Engineer: The surface this nanobody covers is a patch of loops, strands and helices on an IS200/IS605 family transposase from uncultured Draconibacterium sp.

Target: MSYTRILIHCVWTTKDRKRTILPVIRKELIQHFIEYANAKEIHLLEVNVWENHCHALISLGRNQTIAEIMRMMKGESSHWLNNSGKLPFKFLWQDDYYAVSVSESHMKAVYRYITGQEVHHKKMSWEEELNLFLAKYPNS

Starting nanobody, numbered sequentially: EVQLVESGGGQVETGGSLRLSCQASGSTFSDYTMAWFRQRPGKEREFVATIFSDGGDTTYGSSVKGRFTISRDNAKSTVYLQMNSLKPEDTAVYYCYADYFSSSSWGQGTQVTVSS

Folding the sequences together gives this model.
Amino acid sequence: MSYTRILIHCVWTTKDRKRTILPVIRKELIQHFIEYANAKEIHLLEVNVWENHCHALISLGRNQTIAEIMRMMKGESSHWLNNSGKLPFKFLWQDDYYAVSVSESHMKAVYRYITGQEVHHKKMSWEEELNLFLAKYPNS
Amino acid sequence: EVQLVESGGGQVETGGSLRLSCQASGSTFSDYTMAWFRQRPGKEREFVATIFSDGGDTTYGSSVKGRFTISRDNAKSTVYLQMNSLKPEDTAVYYCYADYFSSSSWGQGTQVTVSS
Repeated sequence: MSYTRILIHCVWTTKDRKRTILPVIRKELIQHFIEYANAKEIHLLEVNVWENHCHALISLGRNQTIAEIMRMMKGESSHWLNNSGKLPFKFLWQDDYYAVSVSESHMKAVYRYITGQEVHHKKMSWEEELNLFLAKYPNS
Repeated sequence: EVQLVESGGGQVETGGSLRLSCQASGSTFSDYTMAWFRQRPGKEREFVATIFSDGGDTTYGSSVKGRFTISRDNAKSTVYLQMNSLKPEDTAVYYCYADYFSSSSWGQGTQVTVSS
């Protein structure tokens, strides 16, 4: 079996960045991503969600593509949320996602960011970092 | 960690109004998304209302929309639930909930009873 170590920081948002990840489902959605990833042999190192977006750190398997992983994670979770009966609206993800490679030396910083451990130590919130991240890849 | 104490519950007649309060302490209240939940007799705890940390983007459960209003006063570390046009079906224990990443907390609840 070949050895691979490909770390990807993935980011995706709710439709039009609407603040639809409500407290009623936020922690359940995190747990659902973890359980689903385990069931599909997706190596999800960390995931978190806040208000209108998700961050994940993934170790990409040698037979996997990022496009397939994002399709699976987003498609299944929106279906699950809409069938939960817990939201007073239809839940939609934005179609797009962002995925960038993470060097081994930067991995700890990305992990701490995703877990929220750095929120109290940074001058920049999740929302501010999302905006800076998206500014590199503006919607046209 | 944030600690939450609800107040303002009680007994009221159908069509009446009550205002619930939830006082927060022990943490920076202005960082938290606040919500109200309720548990009706024999039912699971259900979502009532949410208000984000900046006071914007309020969302309501379908059974209370148009009758209940959530609001917050960050200077007083307090979230409110104004309940108007109360119905017997609104009889429940009402819980305050605070959410901020890995830090979250429930209040102990306050009873609201709506008589016919």

Analyst: All structures and binding effects here are computed, not measured. The binder's CDR2 loop meets target Arg19 and Leu22, CDR1 touches Pro23, and CDR3 reaches Arg26, Lys27 and Trp50.

Engineer: How does the binder fare with Asp54→Tyr + Tyr100→Glu?

Analyst: It scores far below the start. CDR2 gives up a salt bridge to target Arg19, and CDR3 swaps a ring against target Trp50 for an acid. No reliable pose emerges, and either change could be responsible.

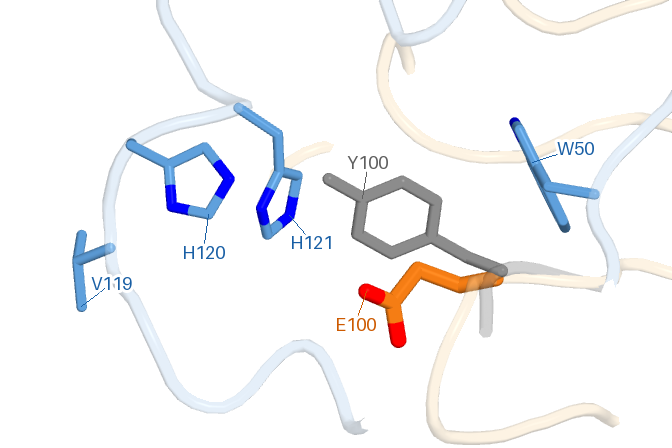
Tyr100→Glu near target Trp50, Val119 and His120, with the old side chain gray, the new orange and the target blue. Each close-up shows one of several predicted models, with close polar atoms joined by dashes; only those that persist from model to model count as bonds in the text.

Engineer: And Thr33→Leu + Asp57→Gly?

Analyst: Much less likely to bind, by the model, which cannot place it confidently. Leucine may crowd target Pro23, where CDR1's threonine rests, while glycine removes CDR2's other salt bridge to Arg19.

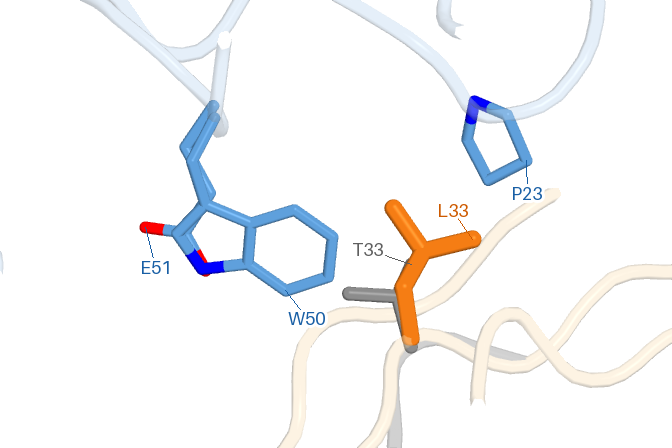
Thr33→Leu, overlaid on the earlier pose, near target Pro23, Trp50 and Glu51.

Engineer: What about Tyr100→Ser?

Analyst: It scores level with the start. Serine loses the packing on target Trp50 but takes over a backbone hydrogen bond to Arg26 from binder Phe101. That neighbor gains contacts with target Asn48, Ile114 and Gly116, perhaps compensating.

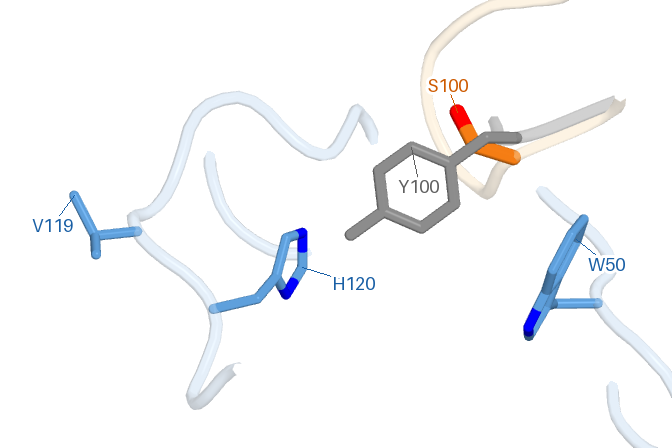
Tyr100→Ser near target Trp50, Val119 and His120.

Engineer: Phe52→Tyr, in CDR2?

Analyst: This candidate scores far below the start. Tyrosine hydrogen-bonds to the backbone of target Arg19, and binder Thr33 gains a bond to Glu51, but the ring leaves target Leu22. That hydrophobic contact may be worth more than both bonds.

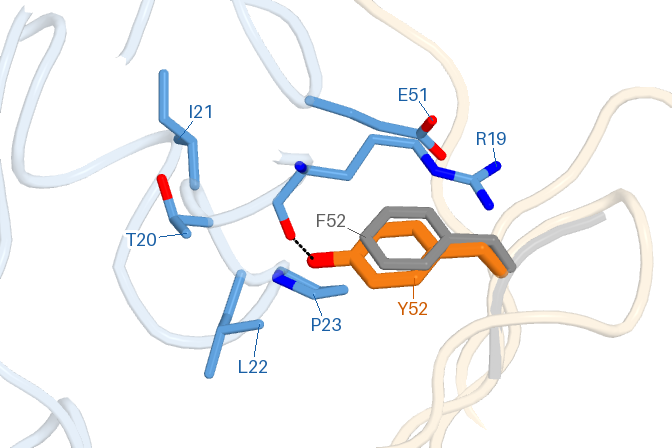
Phe52→Tyr near target Arg19, Leu22 and Glu51.

Engineer: Tyr100→Phe + Phe101→Asp?

Analyst: By the model, binding is much less likely, and the pose is uncertain. Both original rings lie against target Trp50. Phenylalanine preserves one, but aspartate probably suits that aromatic surface poorly.

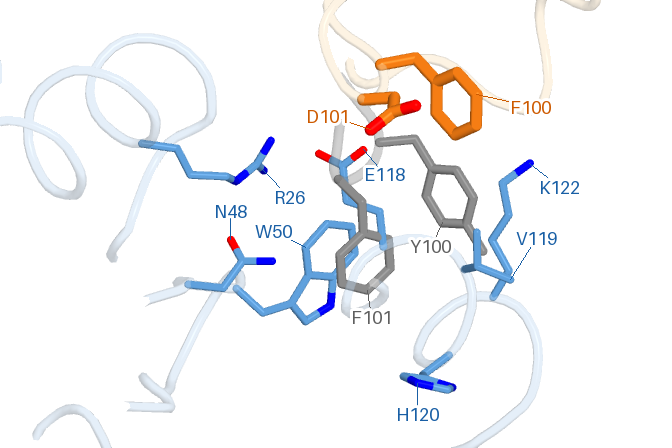
Tyr100→Phe + Phe101→Asp near target Arg26, Asn48 and Trp50.

Engineer: What happens with Thr33→Leu + Ser104→Tyr?

Analyst: It falls far below the start, without a dependable pose. Leucine again adds bulk beside target Pro23, though replacing the CDR3 serine that hydrogen-bonds to target Lys27 could also hurt.

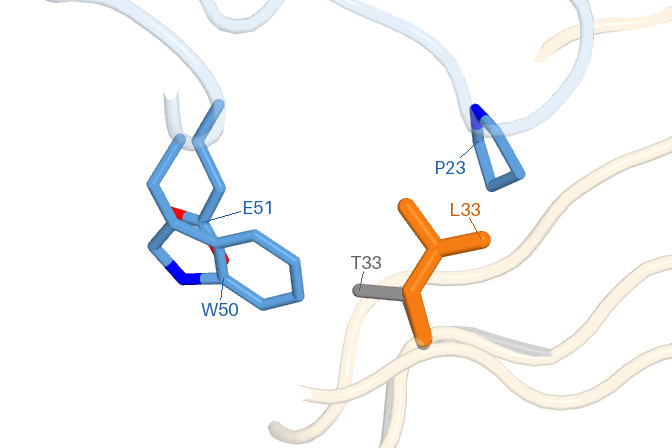
Thr33→Leu, superimposed on the earlier pose, beside target Pro23, Trp50 and Glu51.

Engineer: Thr33→Val + Asp99→Phe?

Analyst: The model finds it far less likely to bind and gives no trustworthy placement. Both original residues touch target Pro23. Valine is about threonine's size, so suspicion falls on losing Asp99's salt bridge to target Arg26, though the pair cannot settle that.

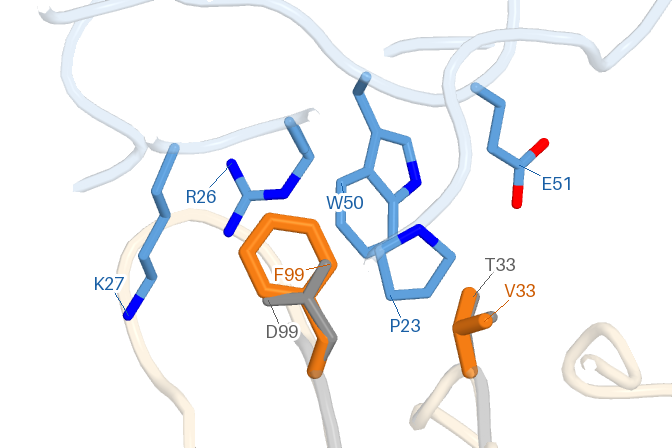
Thr33→Val + Asp99→Phe, overlaid on the earlier pose, near target Pro23, Arg26 and Trp50.

Engineer: Ser30→Glu + Asp57→Ser?

Analyst: About even, so the start remains the current lead. Position 30, in CDR1, makes no lasting contact either way. Ser57 still touches target Arg19 without the salt bridge, while binder Phe52 gains Thr20 and Ile21, and Thr33 bonds to target Glu51. This bridge appears replaceable.

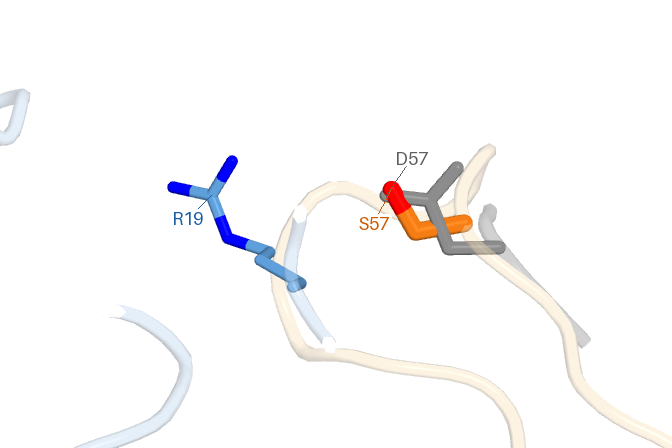
Asp57→Ser beside target Arg19.

Engineer: How about Ser53→Gly + Tyr100→Ser?

Analyst: It scores above the start and becomes the current lead. Gly53 grazes target Arg19, where serine has no stable contact. Ser100 again trades Trp50 packing for the backbone bond to target Arg26. Binder Asp99 adds packing on Arg26, and Phe101's backbone bond moves to target Asn48. Since Tyr100→Ser alone is neutral, glycine seems to matter, alone or in combination, perhaps by letting CDR2 relax.

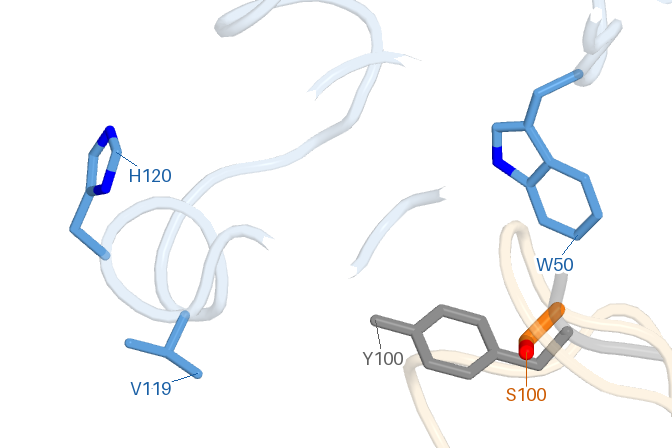
Tyr100→Ser beside target Trp50, Val119 and His120.

Engineer: Add Thr58→Pro?

Analyst: That is more likely to bind, by the model, and carries forward. Neither residue holds onto the target, so contacts don't explain it. Proline may steady the end of CDR2.

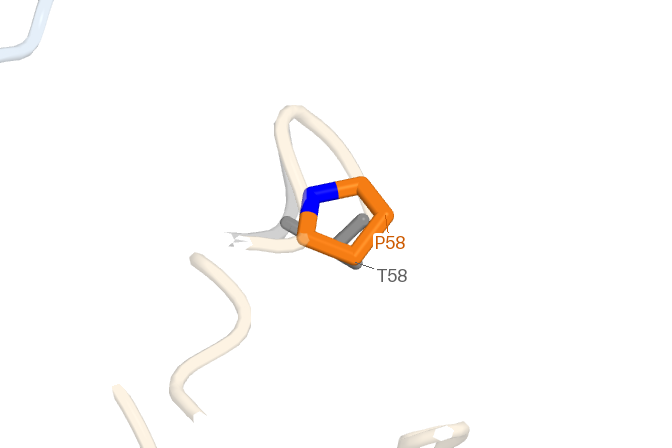
Thr58→Pro, with no target residue close enough to draw.

Engineer: Phe101→His?

Analyst: It roughly ties the current lead and is not kept. Histidine retains the backbone bond to target Asn48 and contacts with Trp50, Gly116 and Trp126. The lost packing on Asn48 and Ile114 seems dispensable.

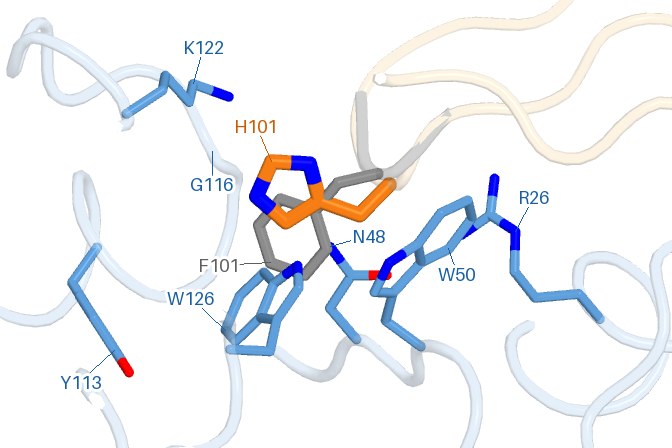
Phe101→His near target Asn48, Trp50, Gly116 and Trp126.

Engineer: And Thr28→Asp + Phe101→Pro?

Analyst: This pair scores above the current lead and replaces it. Position 28, in CDR1, has no consistent contact before or after. Pro101 keeps the backbone bond to target Asn48 while its packing narrows to Trp50 and Trp126, and binder Thr33 now reaches Trp50. Proline may stiffen CDR3 and fit well against tryptophans, but neither change is isolated.

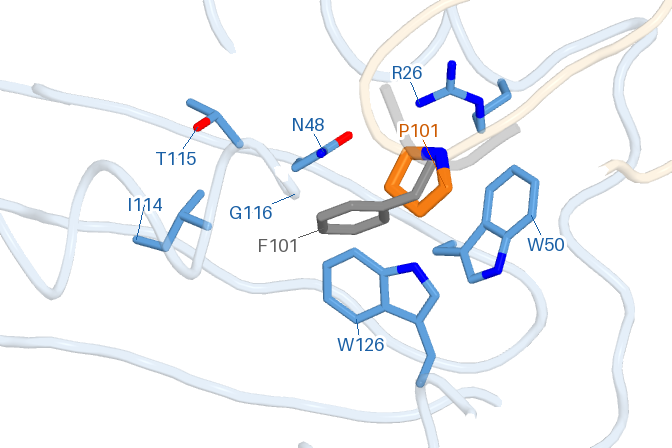
Phe101→Pro near target Asn48, Trp50 and Trp126.

Engineer: Phe52→Asp + Asp57→Trp?

Analyst: Far below the current lead, with no convincing pose. The ring against target Arg19, Leu22 and Glu51 goes, along with a salt bridge to Arg19. Since serine is tolerated at 57, the missing ring or tryptophan's bulk is the likelier cause.

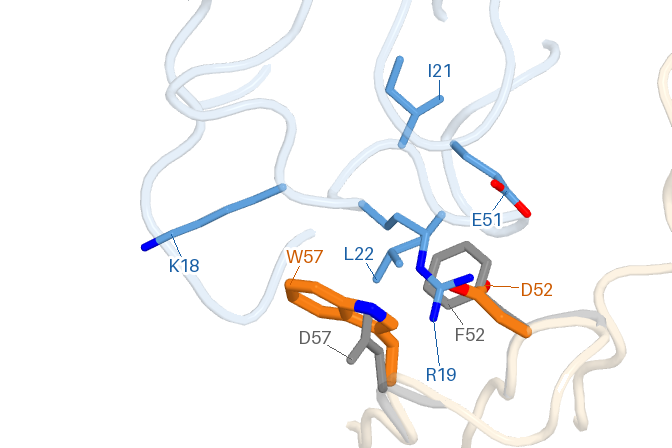
Phe52→Asp + Asp57→Trp, overlaid on the earlier pose, near target Arg19, Leu22 and Glu51.

Engineer: What of Thr50→Asp + Phe52→His?

Analyst: The model rates it much less likely to bind and leaves its position unresolved. In CDR2, Thr50 lies against target Leu22 and Pro23, and Phe52 also covers Leu22. More polar replacements probably suit this hydrophobic patch badly.

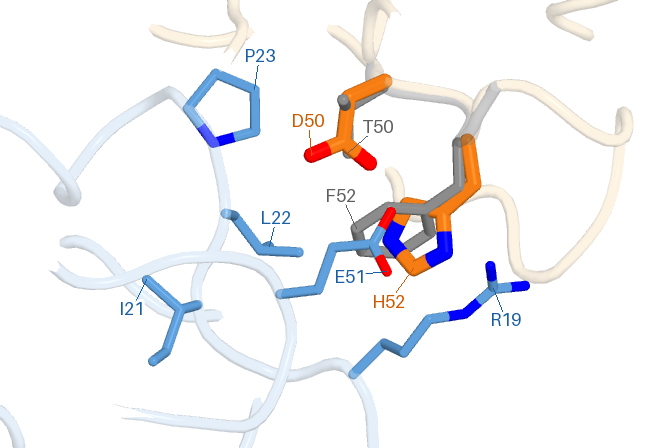
Thr50→Asp + Phe52→His, overlaid on the earlier pose, near target Arg19, Leu22 and Pro23.

Engineer: Phe52→Leu + Ser102→Asp?

Analyst: It scores far below the current lead, and its placement is unreliable. Leucine is hydrophobic but may not fill the ring's space among target Arg19, Leu22 and Glu51. Alternatively, a charge may be unwelcome where CDR3's Ser102 touches target Gly116.

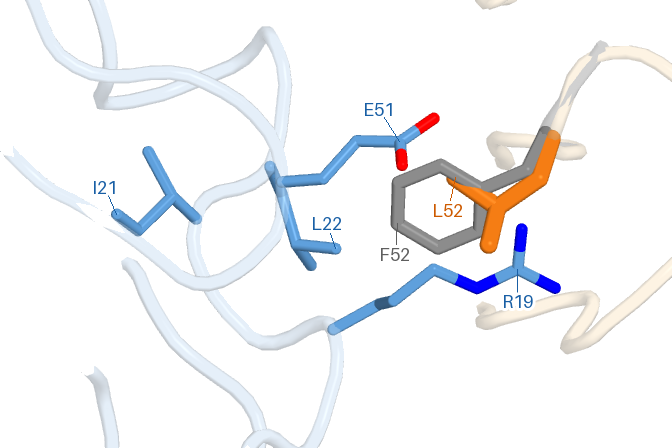
Phe52→Leu, overlaid on the earlier pose, near target Arg19, Leu22 and Glu51.

Engineer: Which candidate is best overall?

Analyst: The one carrying Thr28→Asp + Ser53→Gly + Thr58→Pro + Tyr100→Ser + Phe101→Pro. It scores far above the start, with a confidently predicted interface.

Its sequence: EVQLVESGGGQVETGGSLRLSCQASGSDFSDYTMAWFRQRPGKEREFVATIFGDGGDPTYGSSVKGRFTISRDNAKSTVYLQMNSLKPEDTAVYYCYADSPSSSSWGQGTQVTVSS

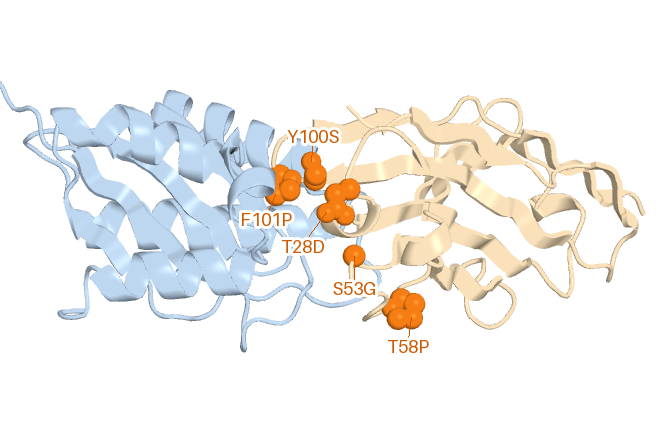
The final complex, with the target pale blue, the binder pale orange and changed side chains as orange spheres.

Engineer: So what does this target want from a binder?

Analyst: The predictions favor uncharged cover for target Leu22, Pro23 and Val24, supplied by binder Phe52, compact Thr33 and Thr50, and the unvaried aromatics Phe37, Phe47 and Tyr97. Around that patch, they favor polar partners for the target's basic residues: Asp54 and the more replaceable Asp57 for Arg19, Asp99 for Arg26, and Ser104 for Lys27.

They also favor Gly53 and Pro58, possibly for loop shape, and backbone bonds from binder positions 100 and 101, with a ring at 101, not necessarily aromatic, against target Trp50 and Trp126. They argue against replacing Phe52, even with tyrosine. Less certainly, because the changes come paired, they disfavor bulk at binder position 33, acids at 50 or 100 to 102, and aromatics at 54, 57, 99 or 104.